An arginine stands on a strand of the mRNA interferase MazF, its long, charged side chain in the middle of the binding site. MazF is our target, and a 63-residue minibinder lays its own second strand alongside this one. All structures here are computer models, and every effect on binding is predicted from them rather than measured.

Target sequence: MFEVGDVVRFHSTIAGKEKFHLCLGRTENEAIFAFLFLNSGSGFRGDCVLDDGQFPGLPKSPTGKSVVSFSLLVRVKEEKLPAFGATKVGAIDGHLAGELAAFAKEVRSLTRQQQAFVVSALESLFI

Starting binder: DEEIDRELSELAEDFKREVPDGKLEFNKNTGSAVVLQEEPTEKSEPFYKKFSKLYSKKFGNPF

Predicted starting complex, target first:
Amino acid sequence: MFEVGDVVRFHSTIAGKEKFHLCLGRTENEAIFAFLFLNSGSGFRGDCVLDDGQFPGLPKSPTGKSVVSFSLLVRVKEEKLPAFGATKVGAIDGHLAGELAAFAKEVRSLTRQQQAFVVSALESLFI
Amino acid sequence: DEEIDRELSELAEDFKREVPDGKLEFNKNTGSAVVLQEEPTEKSEPFYKKFSKLYSKKFGNPF
């Protein structure tokens, strides 16, 4: 099963294609996982832009950047993840989790409840 | 940004009305969205495509 910080590839219904996601773990409903999109380009509020190569398992970015989108929470029922072809391709470490948590504390693209959830999940990766 | 946020908000409301089993919410005050991913249906697929198009224009290209 997936854990916080896993980089997970699966078919995204809303994008209509396969996408890479950062796992934030289980929600208040333990049967539901939450994810953030990982993108190769930025262009909207809540985008955290990092250099390529910081996310294990991501393909080489055509822009030289890896982007974490903090403006869309993707929730997936655990039982549905196999149907979408969910595969762990890597996991972030505590250093990157710390950078993302710091960014998440400052974003304005999340409600306060969403922000608390995201920050708490990322902080669980601190040693 | 306000125009796309309004379009996303309207799309989310239309989605709830036309496809009650789907879960797509948009908060126009923060610009945040939450989607419960489910398998697309004939009713839900057009709404996912519309949202994805607006998302691409504003949120950048997915991998």

Binder Ala33, Val35 and Gln37 pair their backbones with the target stretch from Ser71 to Arg75. The binder's second helix covers target Ile14, and its tail reaches target Lys19 and Asn39. Each mutant carries replacements in the best binder so far, called the baseline.

Q: In which direction do p.Asp1Glu, p.Gly31Arg and p.Glu39Arg shift predicted affinity? Binder Asp1 has no steady partner, Gly31 on the second strand only grazes the target, and Glu39, in a loop, rests on target Phe84.

A: Neither direction; predicted affinity is about unchanged, and the baseline stays. Arg31 brushes target Ser71 and Arg39 brushes Phe84, probably too lightly to matter.

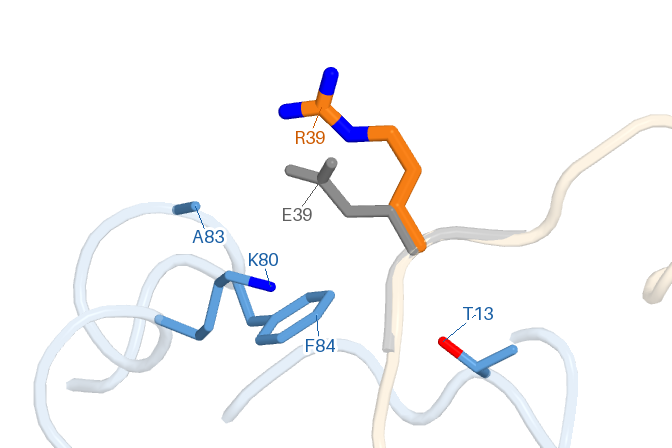
p.Glu39Arg, with the old side chain gray, the new one orange, and target Thr13, Lys80, Ala83 and Phe84 blue. Only one of the repeated predictions is pictured each time, with dashes for its possible hydrogen bonds; the text follows the consensus of the predictions, so the two can differ.

Q: Imagine the baseline with p.Val35Leu on the pairing strand and p.Tyr48Phe and p.Phe51Tyr in the second helix. The original residues all contact target Ile14. How would predicted affinity compare?

A: Predicted affinity is lower. No reliable bound arrangement emerges, so contacts cannot explain the loss, though disturbed packing around target Ile14 is plausible.

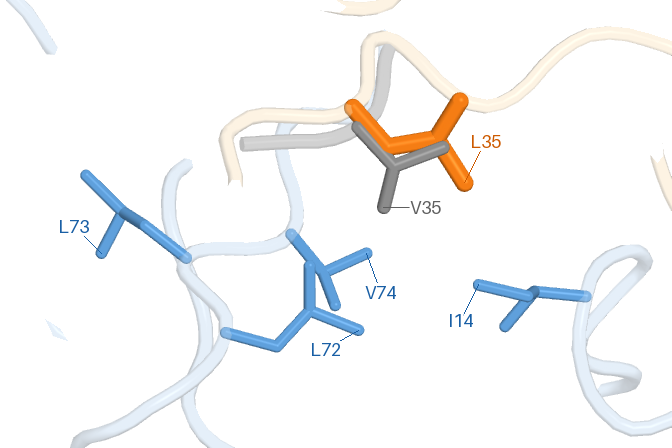
p.Val35Leu beside target Ile14, Leu72, Leu73 and Val74.

Q: Is the p.Ala33Gln and p.Val35Ile mutant predicted to bind less well? Both original residues pair with the target strand, and Val35 also touches target Ile14 and Val74.

A: Yes, less well in the prediction. The backbone pairing survives and Gln33 reaches target Leu72, but Ile35 loses Ile14. Larger side chains may fit this strand poorly.

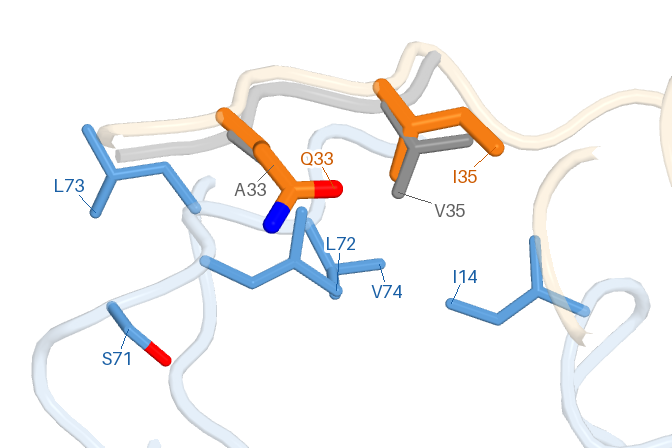
p.Val35Ile and p.Ala33Gln with target Ile14, Ser71, Leu72, Leu73 and Val74.

Q: Which way do p.Gln37His, p.Glu39Lys and p.Tyr55Gln move predicted affinity? Loop residue Gln37 hydrogen-bonds to the backbone of target His11 and Thr13, Glu39 touches target Phe84, and helical Tyr55 meets target Phe37, Leu72 and Asn39.

A: Downward; predicted affinity drops steeply. The binder's placement becomes uncertain, and no single replacement can be blamed.

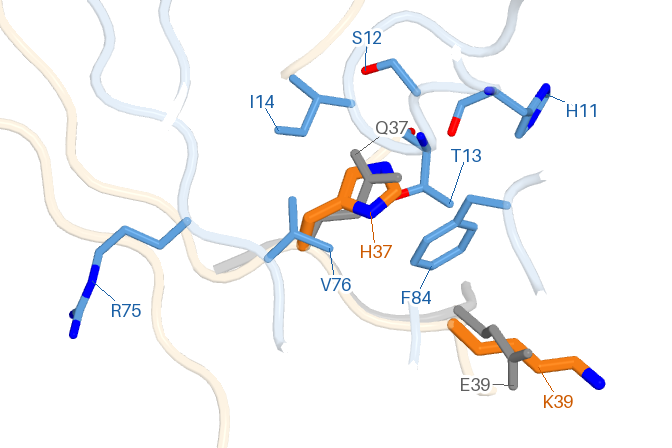
p.Gln37His and p.Glu39Lys near target His11, Thr13, Arg75 and Phe84.

Q: Picture a binder differing only by p.Val34Thr. On the pairing strand, Val34 leans against target Arg75. How would predicted affinity compare?

A: Predicted affinity is comparable, so the baseline stays. Threonine, similar in shape but bearing a hydroxyl, keeps Arg75, touches target Leu73 and hydrogen-bonds to target Gln114. That bond may only repay the cost of shedding water.

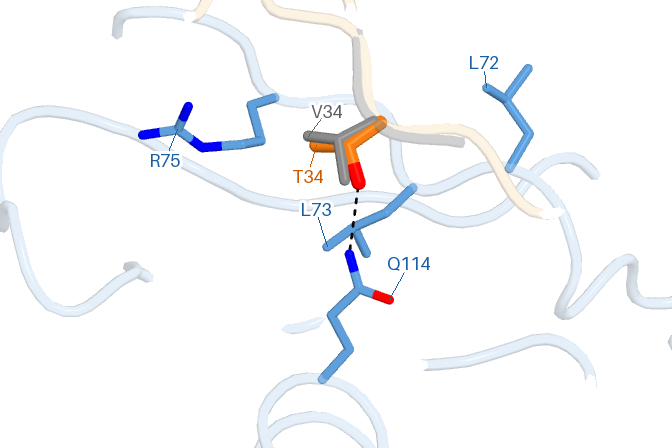
p.Val34Thr among target Leu72, Leu73, Arg75 and Gln114.

Q: Is the p.Val34Thr, p.Ser52Ala and p.Pro62Ile mutant expected to bind less well? Val34 contacts target Arg75, helical Ser52 hydrogen-bonds to the backbone of target Ile14, and Pro62 in the tail lies against target Lys17 and Lys19.

A: No, it is predicted to bind better, and all three replacements enter the baseline. Thr34 again bonds to target Gln114, while Ala52 only skims Ile14. Ile62 nestles against target Phe37, Ser69 and Leu72, and its backbone bonds to target Lys19 and Asn39. Unlike proline, isoleucine has a backbone NH to donate, and its hydrophobic side chain may help seat the tail, although its contribution is not isolated.

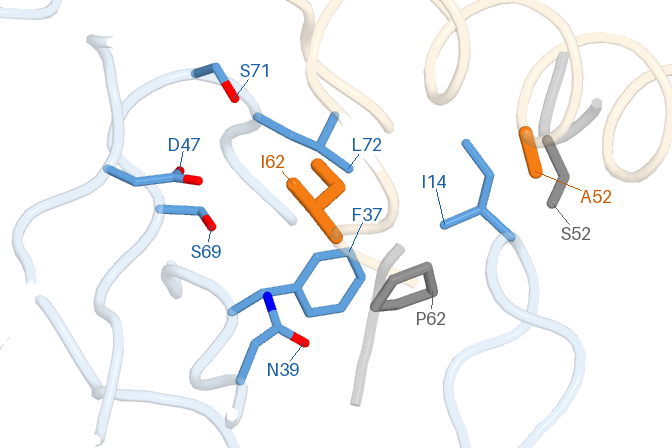
p.Pro62Ile and p.Ser52Ala, with the old binder overlaid on the new pose, near target Ile14, Phe37, Asn39 and Leu72.

Q: In which direction do p.Glu7Lys, p.Gln37Val and p.Phe59Tyr shift predicted affinity? Glu7 in the first helix has no steady partner, Gln37 bonds to target His11 and Thr13, and Phe59 in the second helix touches target Phe44 and Ser71.

A: Downward; predicted affinity falls sharply. No dependable complex is modelled. Losing the glutamine's hydrogen bonds may contribute, since valine's side chain cannot form any.

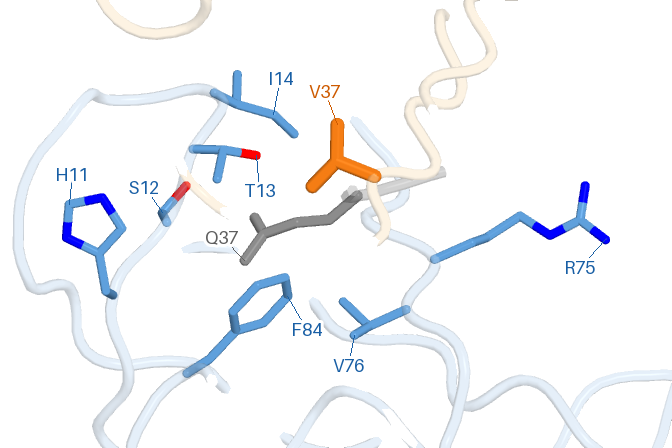
p.Gln37Val beside target His11, Ser12, Thr13 and Phe84.

Q: Imagine the baseline with p.Phe51Asp and p.Gly60Ser. Helical Phe51 covers target Ile14, and Gly60 in the tail grazes target Gly43. How would predicted affinity compare?

A: Predicted affinity is far lower, and the binder finds no convincing position. A charge beside hydrophobic Ile14 is probably costly, though losing glycine's flexibility could also matter.

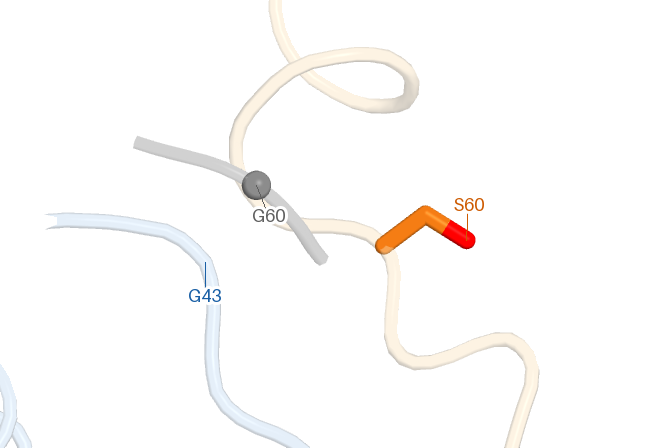
p.Gly60Ser near target Gly43, with the mutant overlaid on the earlier pose.

Q: Is the p.Gln37Asp mutant predicted to bind less well? Besides bonding to the backbone of target His11 and Thr13, Gln37 lies against target Ser12 and Phe84.

A: Yes, predicted binding is weaker. Asp37 hydrogen-bonds to Ser12 and Thr13 but loses His11 and Phe84. Aspartate is shorter and lacks an amide donor, so it probably cannot span the same pocket.

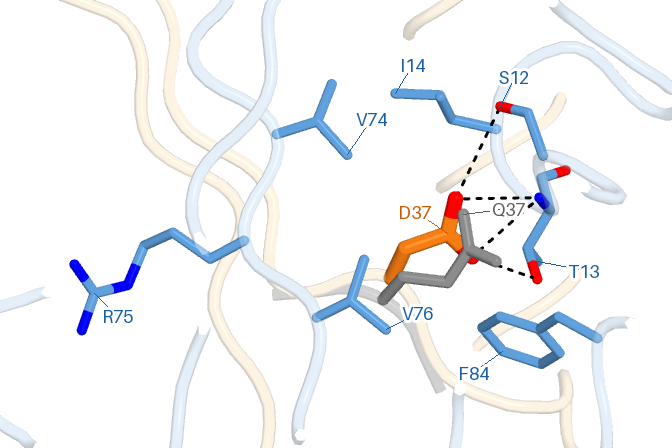
p.Gln37Asp with target Ser12, Thr13, Arg75 and Phe84.

Q: Which way does p.Asn27Arg move predicted affinity? Asn27, on the binder's first strand, rests against target Thr111.

A: Downward; affinity is expected to drop. Arg27 still touches Thr111, but binder Thr30 loses target Leu110 and binder Ser32 loses its bond to target Gln114. The bulkier side chain may unsettle the neighbouring turn.

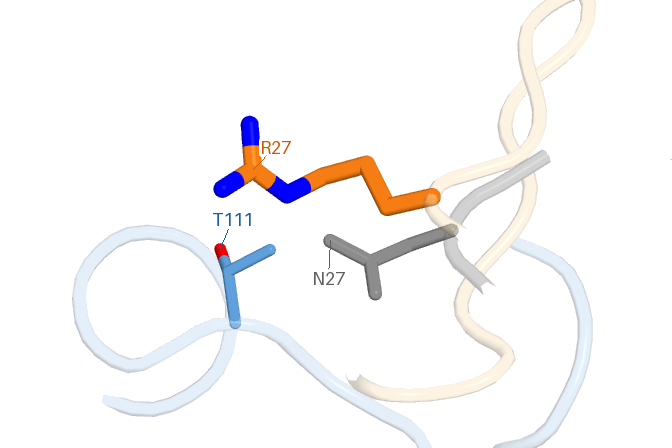
p.Asn27Arg beside target Thr111.

Q: Suppose the only difference is p.Glu38Gly. Loop residue Glu38 forms a salt bridge with target Lys77 and bonds through its backbone to target Thr13. How would predicted affinity compare?

A: Predicted affinity is lower. Gly38 keeps the backbone bond but loses the salt bridge, and binder Ala33 no longer pairs with target Ser71. Both the missing charge and a looser loop could be responsible.

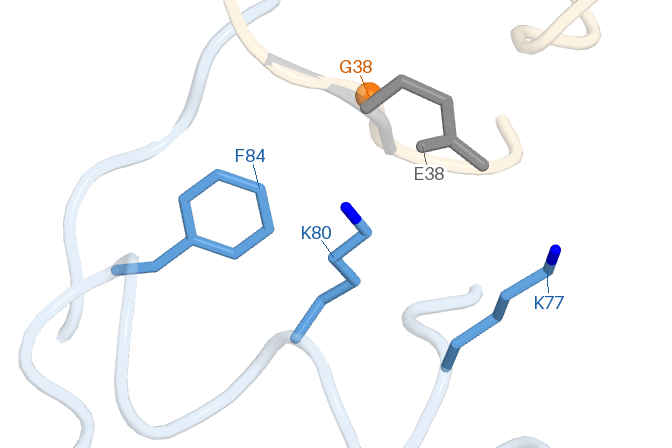
p.Glu38Gly near target Lys77, Lys80 and Phe84.

Q: Is the p.Phe51Leu, p.Tyr55Val and p.Ile62Asn mutant expected to bind less well? Phe51 contacts target Ile14, Tyr55 bonds to the backbone of target Ser71, and Ile62 sits against target Phe37 and Leu72.

A: Yes, less well in the model. The binder shifts, and all three new residues make only glancing contact. Smaller or more polar side chains probably leave this hydrophobic surface poorly covered.

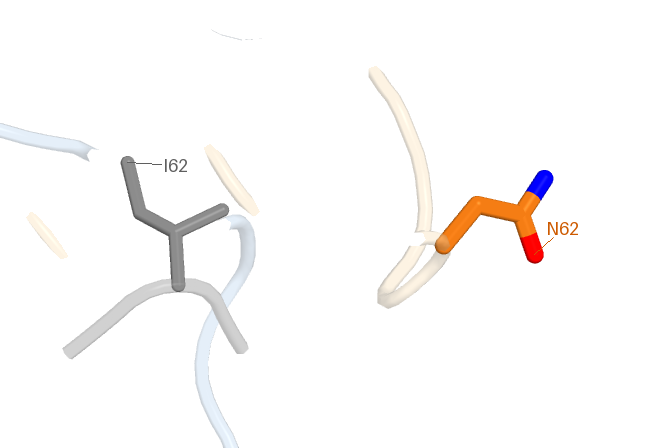
p.Ile62Asn, with the old binder overlaid on the new pose and no target residue close enough to draw.

Q: In which direction do p.Ala12Val and p.Phe59Tyr shift predicted affinity? Binder Ala12, in the first helix, has no lasting target contact, while Phe59 meets target Phe44 and Ser71.

A: Upward; predicted affinity rises, and both replacements join the baseline. Val12 still has no target partner, and Tyr59 keeps Phe44. The contacts do not explain the gain; better packing within the binder is one possibility.

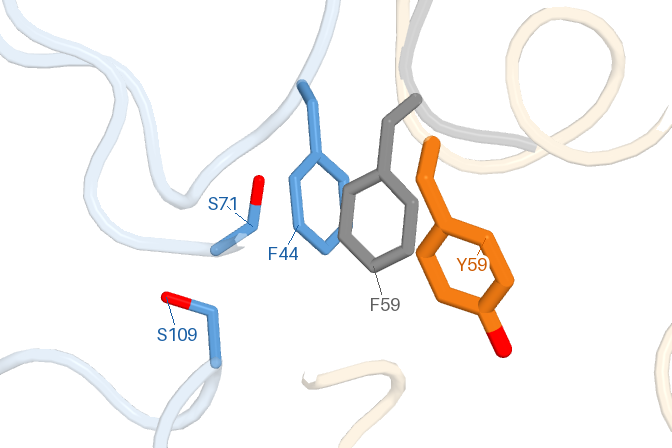
p.Phe59Tyr with target Phe44, Ser71 and Ser109.

Q: Imagine this baseline with p.Gln37Val and p.Lys58Arg. Gln37 holds the backbone of target His11 and Thr13, and Lys58 in the second helix brushes target Phe44. How would predicted affinity compare?

A: Predicted affinity is lower. Arg58 finds no steady partner. Val37 touches target Thr13, Val76 and Phe84 and stays paired with target Arg75, but this packing apparently cannot replace the amide's hydrogen bonds.

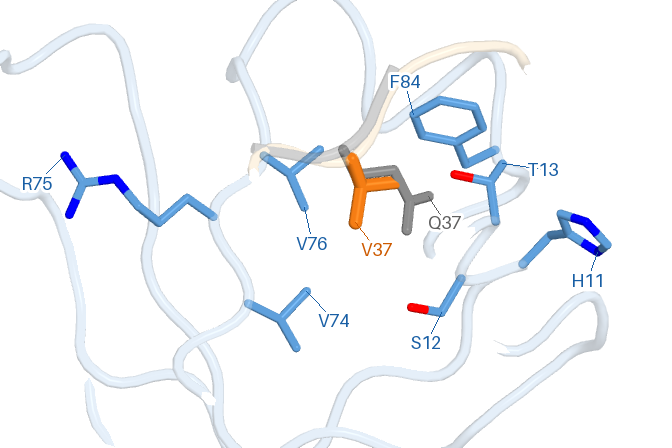
p.Gln37Val among target His11, Thr13, Val76 and Phe84.

Q: Is the p.Leu36Lys, p.Glu38Leu and p.Phe51Leu mutant predicted to bind less well? Strand residue Leu36 lies against target Arg75 and Lys77, the Glu38 backbone bonds to target Thr13, and Phe51 covers target Ile14.

A: Yes, predicted binding is much weaker, with no trustworthy arrangement to inspect. Adding a positive charge and removing a negative one beside this basic patch may cause repulsion.

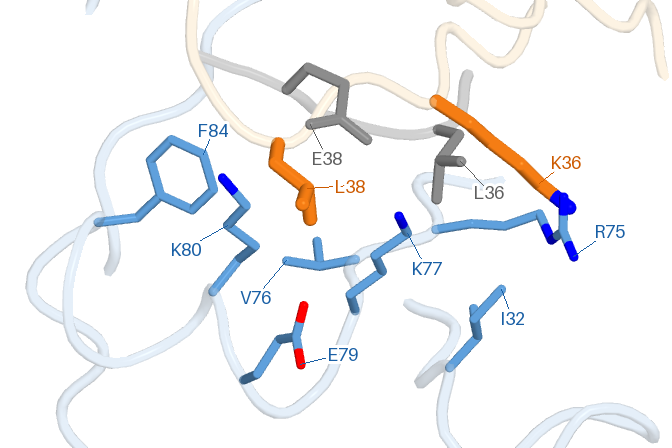
p.Leu36Lys and p.Glu38Leu, overlaid on the earlier pose, near target Arg75, Lys77, Lys80 and Phe84.

Q: Which way do p.Thr30Leu, p.Ala33Leu and p.Ile62Gln move predicted affinity? Thr30, in the turn between strands, touches target Leu110, Ala33 pairs with target Ser71 and Leu73, and Ile62 contacts target Lys19, Phe37 and Leu72.

A: Downward; predicted affinity drops. Leu30 spreads over target Ser109 to Thr111 and Leu33 reaches Leu72, but Gln62 merely grazes the target. The tail's lost hydrophobic packing may outweigh those additions.

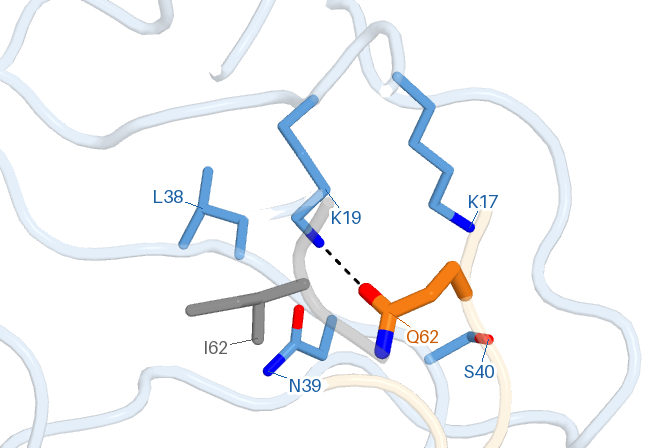
p.Ile62Gln, with the old binder overlaid on the new pose, near target Lys17, Lys19 and Asn39.

Q: Picture the baseline with p.Ser9Thr, p.Glu13Lys and p.Gln37Val. Ser9 and Glu13, in the first helix, have no steady target partners, while Gln37 bonds to target His11 and Thr13. How would predicted affinity compare?

A: Predicted affinity is lower. Thr9 and Lys13 stay off the interface, and Val37 again trades hydrogen bonds for contact with target Val76. The repeated pattern suggests that the glutamine matters.

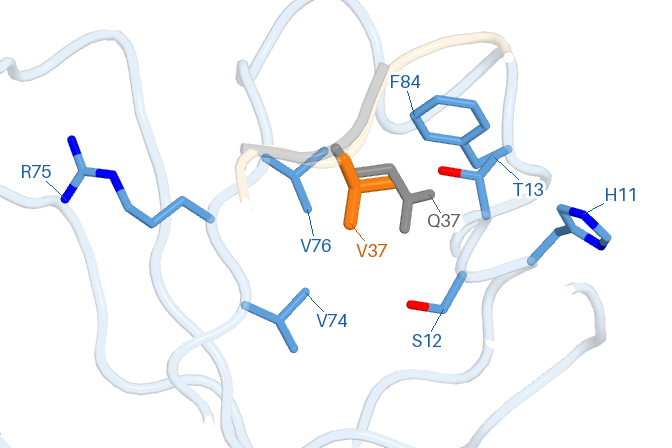
p.Gln37Val near target His11, Thr13, Arg75 and Val76.

Q: Is the p.Ala33Phe and p.Ile62Ser mutant expected to bind less well? Ala33 pairs with the target strand, and Ile62 rests on target Phe37 and Leu72.

A: Yes, far less well in the prediction. The binder shifts, Phe33 touches Leu72, and Ser62 makes only a backbone bond to target Lys17. Serine is probably too small and polar to anchor the tail, and phenylalanine may crowd the strand.

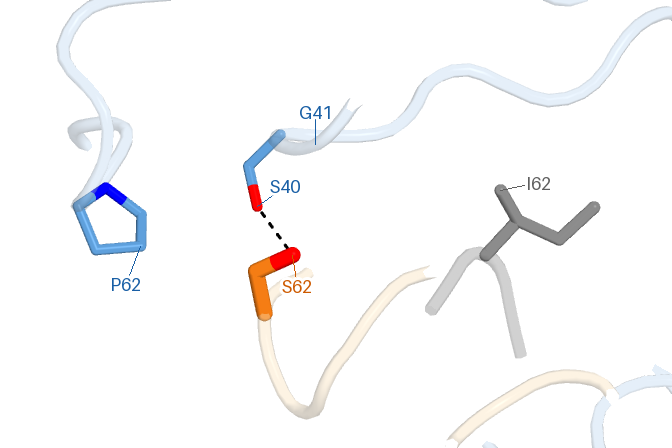
p.Ile62Ser, with the old binder overlaid on the new pose, near target Ser40, Gly41 and Pro62.

Q: In which direction does p.Lys23Glu shift predicted affinity? Lys23, on the binder's first strand, has no steady target contact in the baseline.

A: Upward; predicted affinity rises greatly, and the replacement is kept. Glu23 forms a salt bridge with target Arg75. Lys23 comes close to that arginine in some earlier mutants, so reversing the charge probably turns a repulsion into an attraction.

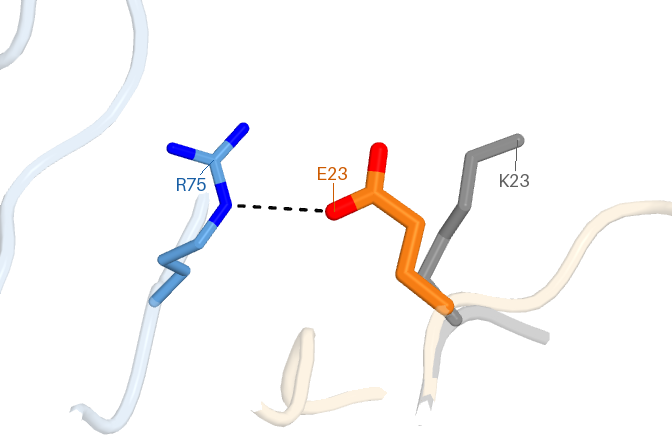
p.Lys23Glu beside target Arg75.

The best design overall carries p.Ala12Val, p.Lys23Glu, p.Val34Thr, p.Ser52Ala, p.Phe59Tyr and p.Pro62Ile. It is predicted to bind far better than the starting binder, and its interface is modelled with confidence.

Final binder: DEEIDRELSELVEDFKREVPDGELEFNKNTGSATVLQEEPTEKSEPFYKKFAKLYSKKYGNIF

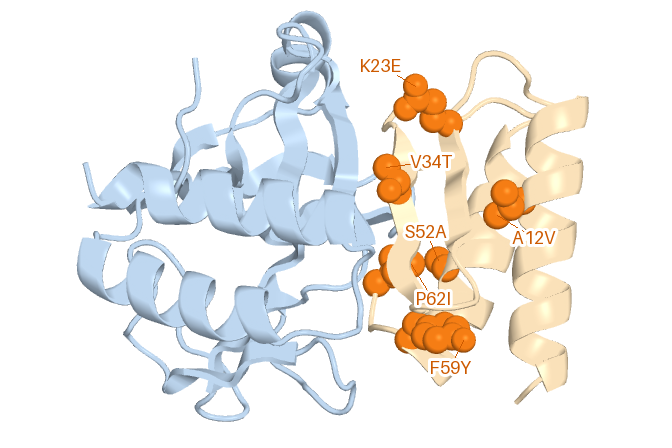
The whole final complex, with the target pale blue, the binder pale orange, and side chains that differ from the start as orange spheres.

Against MazF, the predictions favor a binder strand paired with target Ser71 to Arg75, with compact alanine and valine at binder positions 33 and 35. They favor glutamine at 37 to reach the backbone of target His11 and Thr13, and hydrophobic side chains at 51, over target Ile14, and at 62, against target Phe37 and Leu72. Acidic residues suit the target's basic patch: the clearest case is Glu23 facing target Arg75, while Glu38 and Glu39 can bridge to target Lys77 and Lys80.

The predictions argue against aspartate at binder position 37, glycine at 38 and arginine at 27. On the less direct evidence of combined replacements, they also discourage bulk at 33, polar side chains at 51 or 62, and added positive charge beside target Arg75 and Lys77.